Side chains at the interface between a minibinder and the Sin1 PH domain

A phenylalanine set in a long, mostly polar loop was the most distinctive residue of this site. It belonged to the SIN1-type PH domain of target of rapamycin complex 2 subunit sin1, from Schizosaccharomyces pombe, and the binder facing it was an 88-residue minibinder. Nothing was measured in a laboratory: every structure and outcome here was computed.

Target sequence: TYQEFLVWKRQPVSFMGRHERLLAIDGEYVHIMPSESKNIFETPKTSSIHAGSIILCKQSKKSPCNFKMIVSKNRETKRYDFEVLSALEAAIIVSRIRALMN

Starting binder: MSREEKFRILREILRRAAEAFERHPRAIVFIFVNVEALEDEELREAFIRGLRELVKRGARLVVRLYDPNGRVQPIRLGRDNLDFEAFR

Predicted complex (target, then binder):
């Protein structure tokens, strides 16, 4: 079932801030895209991640509004660190993504 | 922005959407477009025809229309949802 969540993608260095994103789940993929566009005439960069390539998705115990997702494709790994507005929402997202990972 | 420029931008949006669909045929293709570009009826209808062709090829689309006065709900398009009236 299609569902969207508002998340903030954390940067490796905290002073660089965080970037607001839409995280969408469509039953097979997790999509990460800009939450809005300041350039009104562009196709946004969308990362479409097949659930089969996700090797870990976990909510942080120390910071329950945070979760991470680790993706492995073609022998390379990429780590995504997200923050959401509530611990409940983080748990929902993690639960939904883990359900897709099989 | 001129009508000619809006036309070129809408065509580019459709071209990139087709490429995204071809790269990941089972994934939803996300399209962002400003409602200003769709004010001209001829441009709007041409854009809709392009979207319809993608859906006929099996694409599932989420189109987000941006309006400077507010956020518009995303428009989901697929074989079971061909309601293009939302673009009016």
């Amino acid at each position: 079932t299609y569902q969207e969540f508002l998340v903030w993608k954390r940067q490796p260095v905290s002073f660089m801030g965080r970037h607001e994103r839409l995280l969408a789940i469509d039953g097979e993929y997790v999509h990460i895209m800009p939450s809005e566009s300041k350039n009104i005439f562009e196709t946004p960069k969308t990362s479409s991640i097949h659930a089969g390539s996700i090797i870990l998705c976990k909510q942080s115990k120390k910071s329950p509004c945070n979760f991470k997702m680790i993706v492995s494709k073609n022998r390379e790994t990429k780590r995504y660190d997200f923050e959401v507005l509530s611990a409940l929402e983080a748990a929902i997202i993690v639960s939904r993504i883990r359900a897709l990972m099989n | 922005m001129s009508r000619e420029e809006k036309f070129r931008i809408l065509r580019e949006i459709l071209r990139r959407a087709a490429e995204a669909f071809e790269r990941h045929p089972r994934a939803i293709v996300f399209i962002f477009v400003n409602v200003e570009a769709l004010e001209d009826e001829e441009l709007r209808e041409a854009f809709i025809r392009g979207l319809r062709e993608l859906v006929k090829r099996g694409a599932r689309l989420v189109v987000r229309l941006y309006d400077p006065n507010g956020r518009v709900q995303p428009i989901r398009l697929g074989r079971d949802n061909l309601d293009f009236e939302a673009f009016r």

Each trial made substitutions in the baseline, meaning the best design up to that point, and was compared with it.

Trial 1 made Ala27Pro/Pro74Val. Ala27, in a binder loop, had rested on target Tyr29, while Pro74, in the third strand, had only grazed target Glu4. The predicted binding call was a large gain, and both substitutions entered the baseline. The binder shifted: Pro27 met target Tyr29 and Ser48, Val74 settled against target Glu4, and binder Ile13 reached target Phe41 and Glu42. Proline can stiffen a loop, whereas valine suits a strand, so either change may have helped.

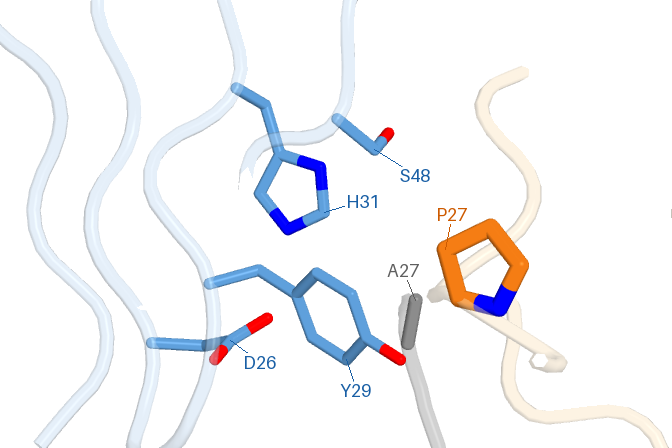
Ala27Pro beside target Asp26, Tyr29, His31 and Ser48, with the old side chain gray, the new one orange and target residues blue. Only one of the repeated predictions is pictured each time, with dashes for its possible hydrogen bonds; the text goes by what most predictions agree on, which may be fewer bonds.

Trial 2 made Ile9Val/Leu10Ile/Ala37Leu. Ile9 and Leu10, in the binder's first helix, had touched target Phe41, and Ala37, in the second, had touched target Ile40 and Phe41. There was reason to expect much weaker binding, and the baseline stood. Val9 still met Phe41, but Ile10 lost steady contact and Leu37 only brushed the target loop. The larger side chain at 37 may have crowded that loop, although it was not tested alone.

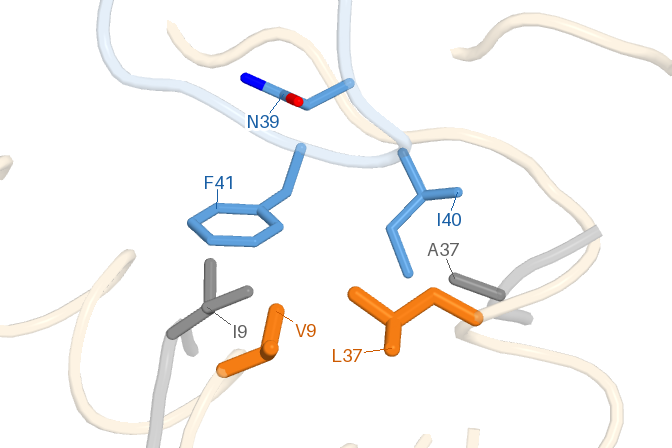
Ile9Val and Ala37Leu beside target Asn39, Ile40 and Phe41.

Trial 3 made Ile9Phe/Phe30Trp. Ile9 had lain against target Phe41, and Phe30, in the binder's first strand, had nestled among target Tyr2, Ala24, His31, Met33, Pro44 and Thr46. The computed verdict was that binding worsened greatly, so neither was kept. The binder could no longer be placed reliably, leaving no new contacts to interpret. Tryptophan was plausibly too large for so enclosed a position, though the new ring at 9 could also have interfered.

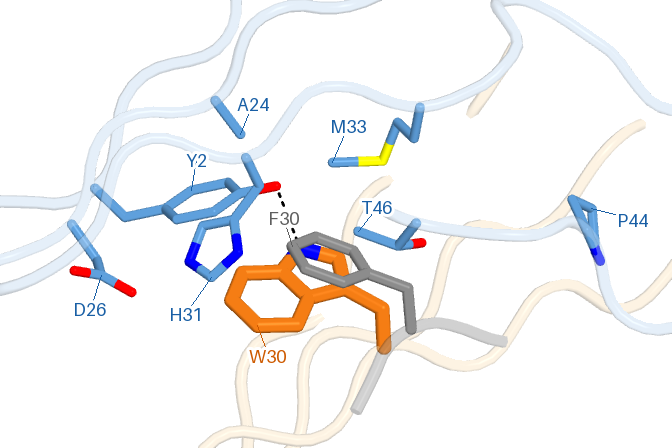
Phe30Trp among target Tyr2, Ala24, His31, Met33, Pro44 and Thr46.

Trial 4 made Val62Ile/Arg64Tyr in the binder's second strand. Val62 had touched target Tyr2, and Arg64 had lain on target Leu22 while forming a salt bridge with Glu4. The pair yielded a binder predicted to grip far less firmly than the baseline, and it was dropped. It sat in a different pose, with Ile62 on target Tyr29 and Tyr64 against target Tyr2, hydrogen-bonded to Asp26 and His31. Losing the charge pair may have released an anchor that set the binder's orientation.

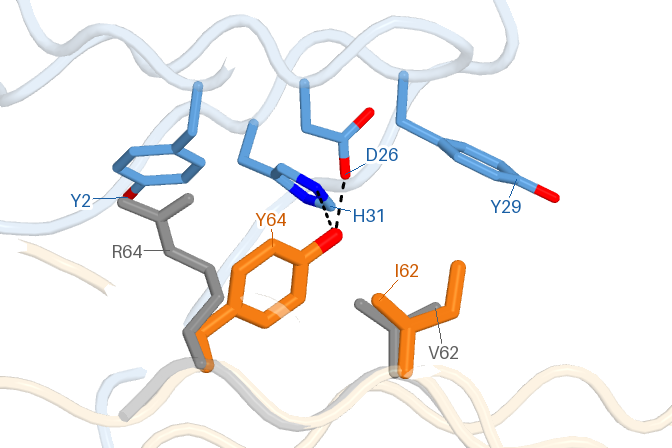
Val62Ile/Arg64Tyr near target Tyr2, Asp26, Tyr29 and His31, with the old binder laid onto the new pose.

Trial 5 made Ile9Gln/Val33Ala/Asp67Leu. Ile9 and the first-strand Val33 had both touched target Phe41, while Asp67, in the second strand, had made no lasting contact. The predicted call was little effect on binding, and the baseline stayed. Gln9 turned to target Asn39, Ala33 remained on Phe41, and Leu67 stayed out of the interface. Binder Leu38 also reached Phe41, perhaps making up for the hydrophobic surface removed.

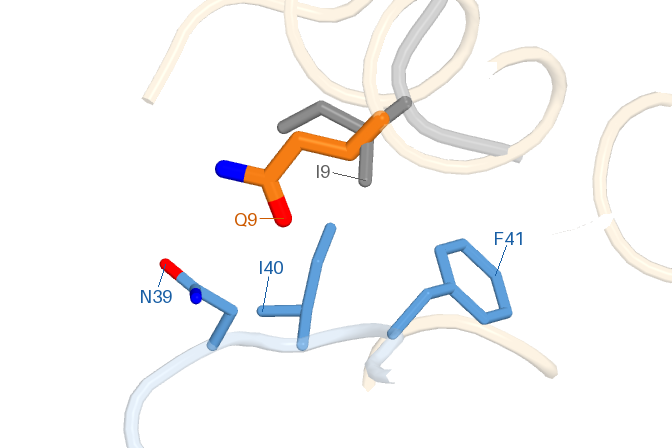
Ile9Gln beside target Asn39, Ile40 and Phe41.

Trial 6 made Leu10Ile/Ile28Pro. Leu10 had contacted target Phe41, and the loop residue Ile28 had leaned on target Asp26. Modelled in complex, the variant seemed no different as a binder and was not adopted. Ile10 held on to Phe41 and Pro28 moved to target His31, while binder Phe30 and Val62 left target Tyr2. That isoleucine was tolerated at 10 suggested it had not been the main problem in trial 2.

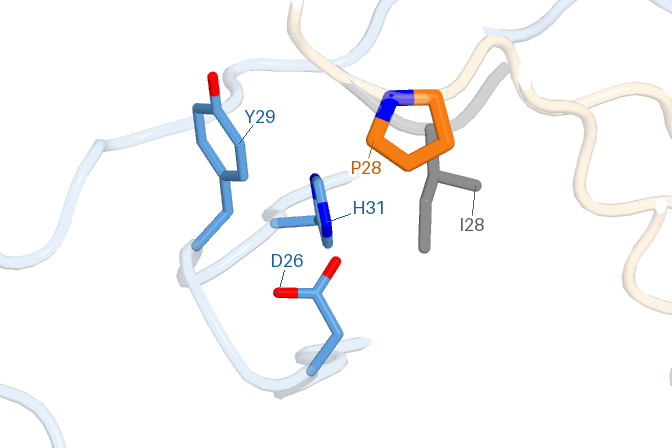
Ile28Pro beside target Asp26, Tyr29 and His31.

Trial 7 made Ile9Gln/Asn34Arg/Tyr66Arg. Ile9 had touched target Phe41, and Asn34, in the first strand, had shared a backbone hydrogen bond with target Ile40. Tyr66, in the second strand, had bonded to the backbone of target Ser35 and lain along Glu36 and Ser37. The computed binding call was a gain, and all three were carried forward. Arg34 kept the backbone bond, touched target Lys38 and bonded to the Ser37 backbone. Arg66 kept the Ser35 bond, Gln9 only skimmed the loop, and binder Arg16 gained a salt bridge with target Glu42. Long polar side chains may have suited this polar loop, but no single one could be credited.

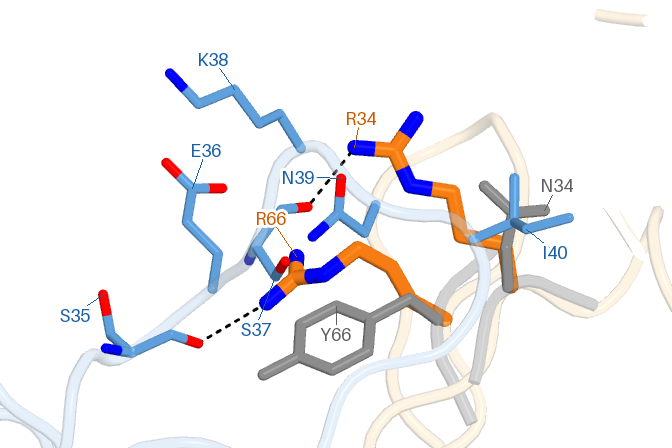
Asn34Arg and Tyr66Arg along the target residues from Ser35 to Ile40.

Trial 8 made His24Glu/Ile28Ser/Val33Ala. His24, in a binder loop, had lacked a regular partner, Ile28 had touched target Tyr2 and Asp26, and Val33 had touched target Phe41. There was reason to expect weaker binding, though with some doubt, and the baseline held. Glu24 found no partner and Ala33 stayed on Phe41, but Ser28 scarcely reached the target, and binder Arg26 lost its salt bridge with target Glu28. Serine may have offered too little nonpolar surface.

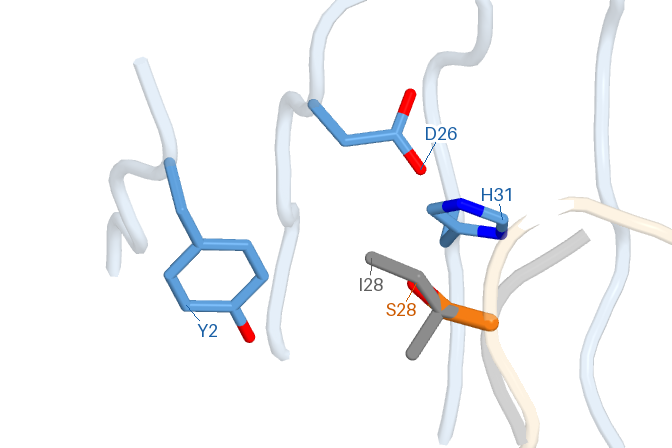
Ile28Ser beside target Tyr2, Asp26 and His31.

Trial 9 made Leu10Val/Ile28Pro/Arg66Lys. Leu10 had met target Phe41, Ile28 had met target Tyr2 and Asp26, and Arg66 had bonded to the target backbone at Ser35. The predicted verdict was steady binding, so nothing was carried forward. Val10 retained Phe41, Pro28 again lay on target His31, and Lys66 made no consistent contact. The Ser35 bond seemed dispensable, or was offset as binder Gln9 and Leu38 closed on Phe41.

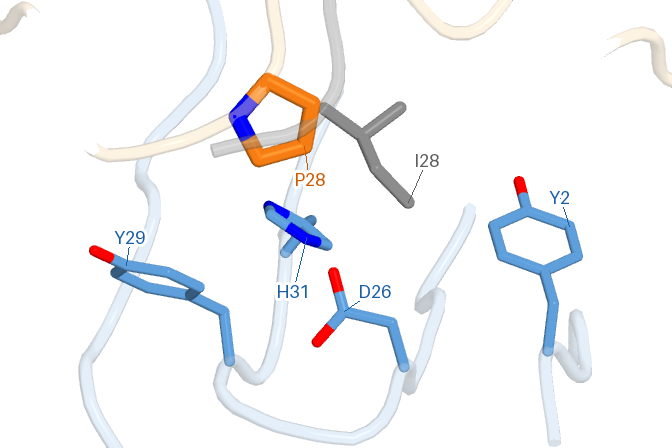
Ile28Pro beside target Tyr2, Asp26, Tyr29 and His31.

Trial 10 made Ile13Phe/Arg34Asp. Ile13, in the first helix, had spanned target Phe41, Glu42 and Thr43, and Arg34 had engaged target Ser37, Lys38 and Ile40. The predicted call was essentially unchanged binding, and the baseline remained. Phe13 touched Phe41 and Glu42, while Asp34 gave up Ser37 and Lys38 but kept the backbone bond with Ile40. Tolerance of a reversed charge suggested that the backbone at 34 mattered more than its side chain.

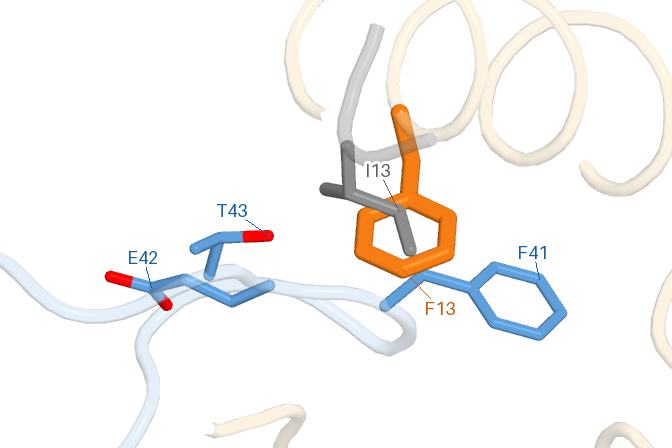
Ile13Phe beside target Phe41, Glu42 and Thr43.

Trial 11 made Ile13Asn/Pro27Tyr/Arg64Trp. Ile13 had lain along target Phe41 to Thr43, Pro27 on target Tyr29, and Arg64 on target Glu4 and Leu22. These yielded a binder expected to hold far less firmly, and it was set aside. Asn13 added hydrogen bonds to target Glu42 and Thr43, and Tyr27 touched target Tyr29 and Ser48. Trp64 kept arginine's neighbours but could form no salt bridge, and the bridge from binder Arg16 to target Glu42 also went. As in trial 4, lost charge pairing was a plausible but unproven cause.

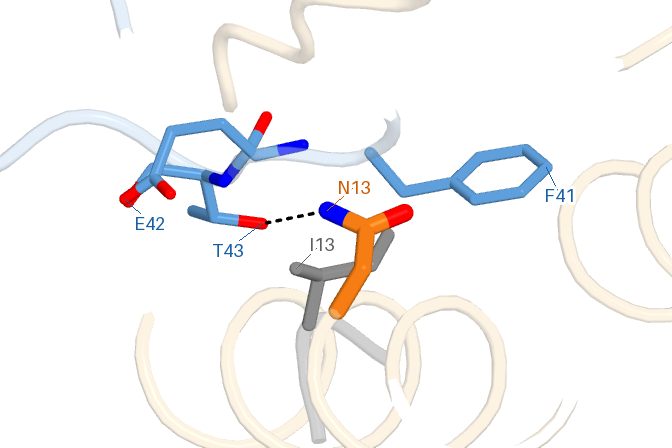
Ile13Asn beside target Phe41, Glu42 and Thr43.

Trial 12 made Ile13Ala/Ile28Pro/Val33Ala. Ile13 had contacted target Phe41 to Thr43, Ile28 target Tyr2 and Asp26, and Val33 target Phe41. In the modelled complex, the variant seemed a slightly stronger binder, and it became the baseline. Both alanines touched Phe41, the Ala13 backbone bonded to Thr43, and Pro28 lay on target His31. Binder Gln9 bonded to target Asn39, binder Leu38 reached Phe41, and binder Arg60 paired with target Glu28. Smaller side chains may have let the target loop settle closer, though position 13 had also accommodated phenylalanine.

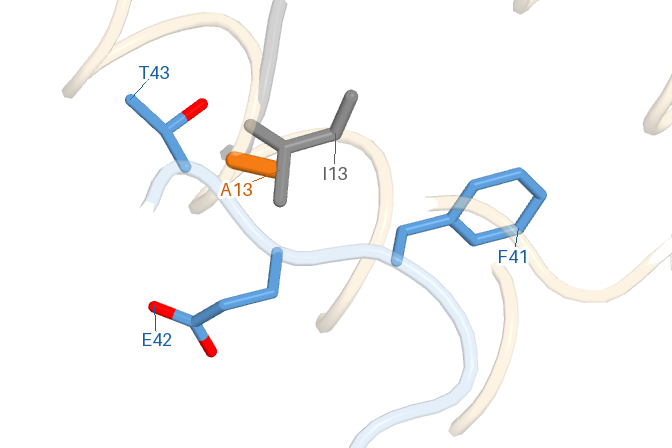
Ile13Ala beside target Phe41, Glu42 and Thr43.

Trial 13 made Ala33Leu/Arg60His. Ala33 had touched target Phe41, and Arg60, in the second strand, had formed the salt bridge with target Glu28. The predicted binding call was no change, and the baseline was retained. Leu33 met Phe41 while binder Leu38 withdrew from it, and His60 lost hold of the target. One leucine apparently stood in for another, and the Glu28 bridge seemed to contribute little.

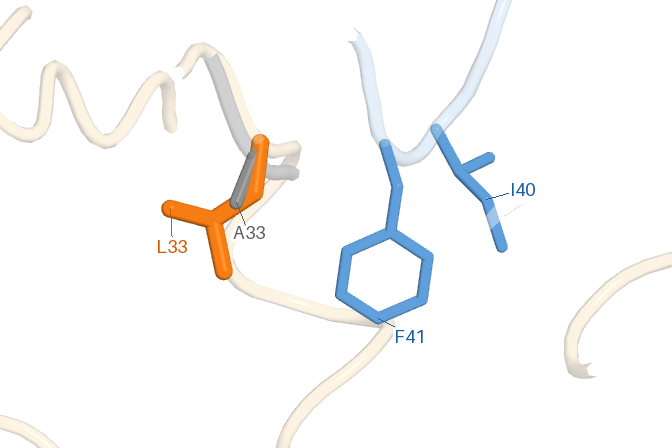
Ala33Leu beside target Ile40 and Phe41.

Trial 14 made Ala13Asn/Pro27Leu/Val74Tyr. Ala13 had engaged target Phe41 to Thr43, Pro27 target Tyr29 and Ser48, and Val74 target Tyr2. There was reason to expect far weaker binding, and none was kept. Asn13 added hydrogen bonds to Thr43, Leu27 retained proline's partners, and Tyr74 bonded to target Glu4, but binder Arg16 again lost its bridge to target Glu42. This trial and trial 11 both placed asparagine at 13 and removed Pro27. Burying a polar group or loosening the binder loop could therefore have been costly, and the contacts did not distinguish the two.

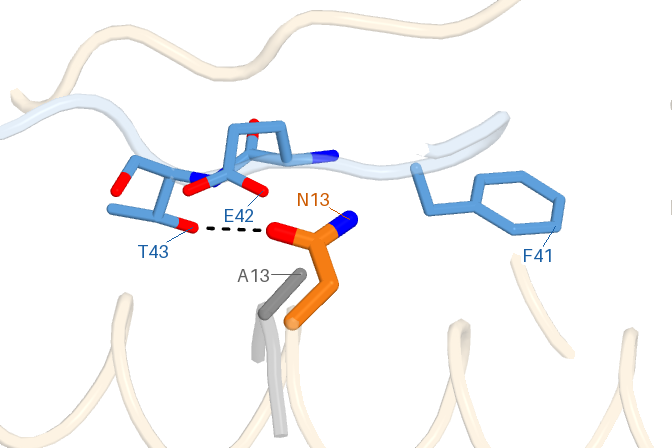
Ala13Asn beside target Phe41, Glu42 and Thr43.

Trial 15 made Ala17His/Pro28Gln. Ala17, in the first helix, had touched target Thr43, and Pro28 had touched target His31. The computed verdict was that binding worsened, and the baseline stood. His17 stayed on Thr43, Gln28 moved to target Asp26, and binder Pro27 lost target Ser48. As with serine, a polar residue at 28 may have fitted poorly, although added bulk at 17 could not be excluded.

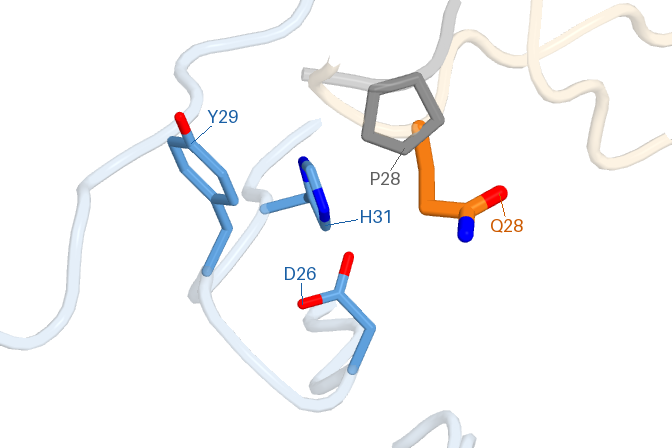
Pro28Gln beside target Asp26, Tyr29 and His31.

The best design overall came from trial 12 and was predicted to bind far better than the start. It carried Ile9Gln/Ile13Ala/Ala27Pro/Ile28Pro/Val33Ala/Asn34Arg/Tyr66Arg/Pro74Val.

Final binder: MSREEKFRQLREALRRAAEAFERHPRPPVFIFARVEALEDEELREAFIRGLRELVKRGARLVVRLRDPNGRVQVIRLGRDNLDFEAFR

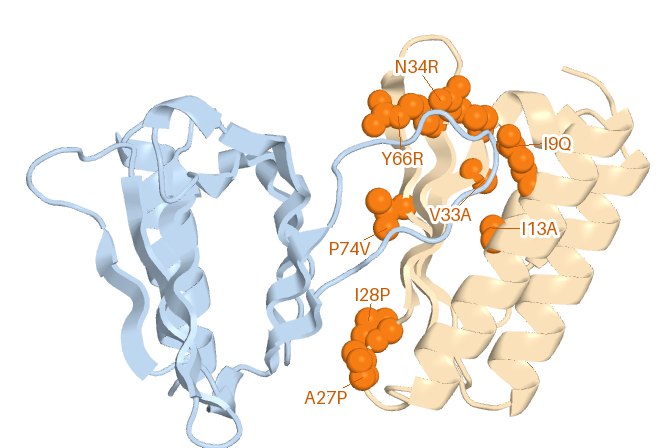
The whole final complex, with the target pale blue, the binder pale orange and side chains that differ from the start as orange spheres.

The predictions favored a binder that surrounded target Phe41 with nonpolar side chains at positions 10, 13, 33, 37, 38 and 47. Size could vary at 10, 13 and 33, while alanine was preferred at 37. Binder positions 32 and 34 held the same loop through backbone hydrogen bonds to target Glu42 and Ile40. Across the target's strands and neighbouring loops, the favored binder residues were phenylalanine at 30, proline at 27, proline or isoleucine at 28, and valine at 74. Arginines at 64 and 16 supplied charge partners for target Glu4 and Glu42.

With the caution that substitutions were always tested in groups, the predictions argued against added bulk at binder positions 17, 27, 30, 37 and 74, asparagine at 13, polar residues at 28, and an aromatic ring in place of Arg64. They favored preserving close nonpolar fit and the arginine pairings with target Glu4 and Glu42 over simply adding hydrogen bonds.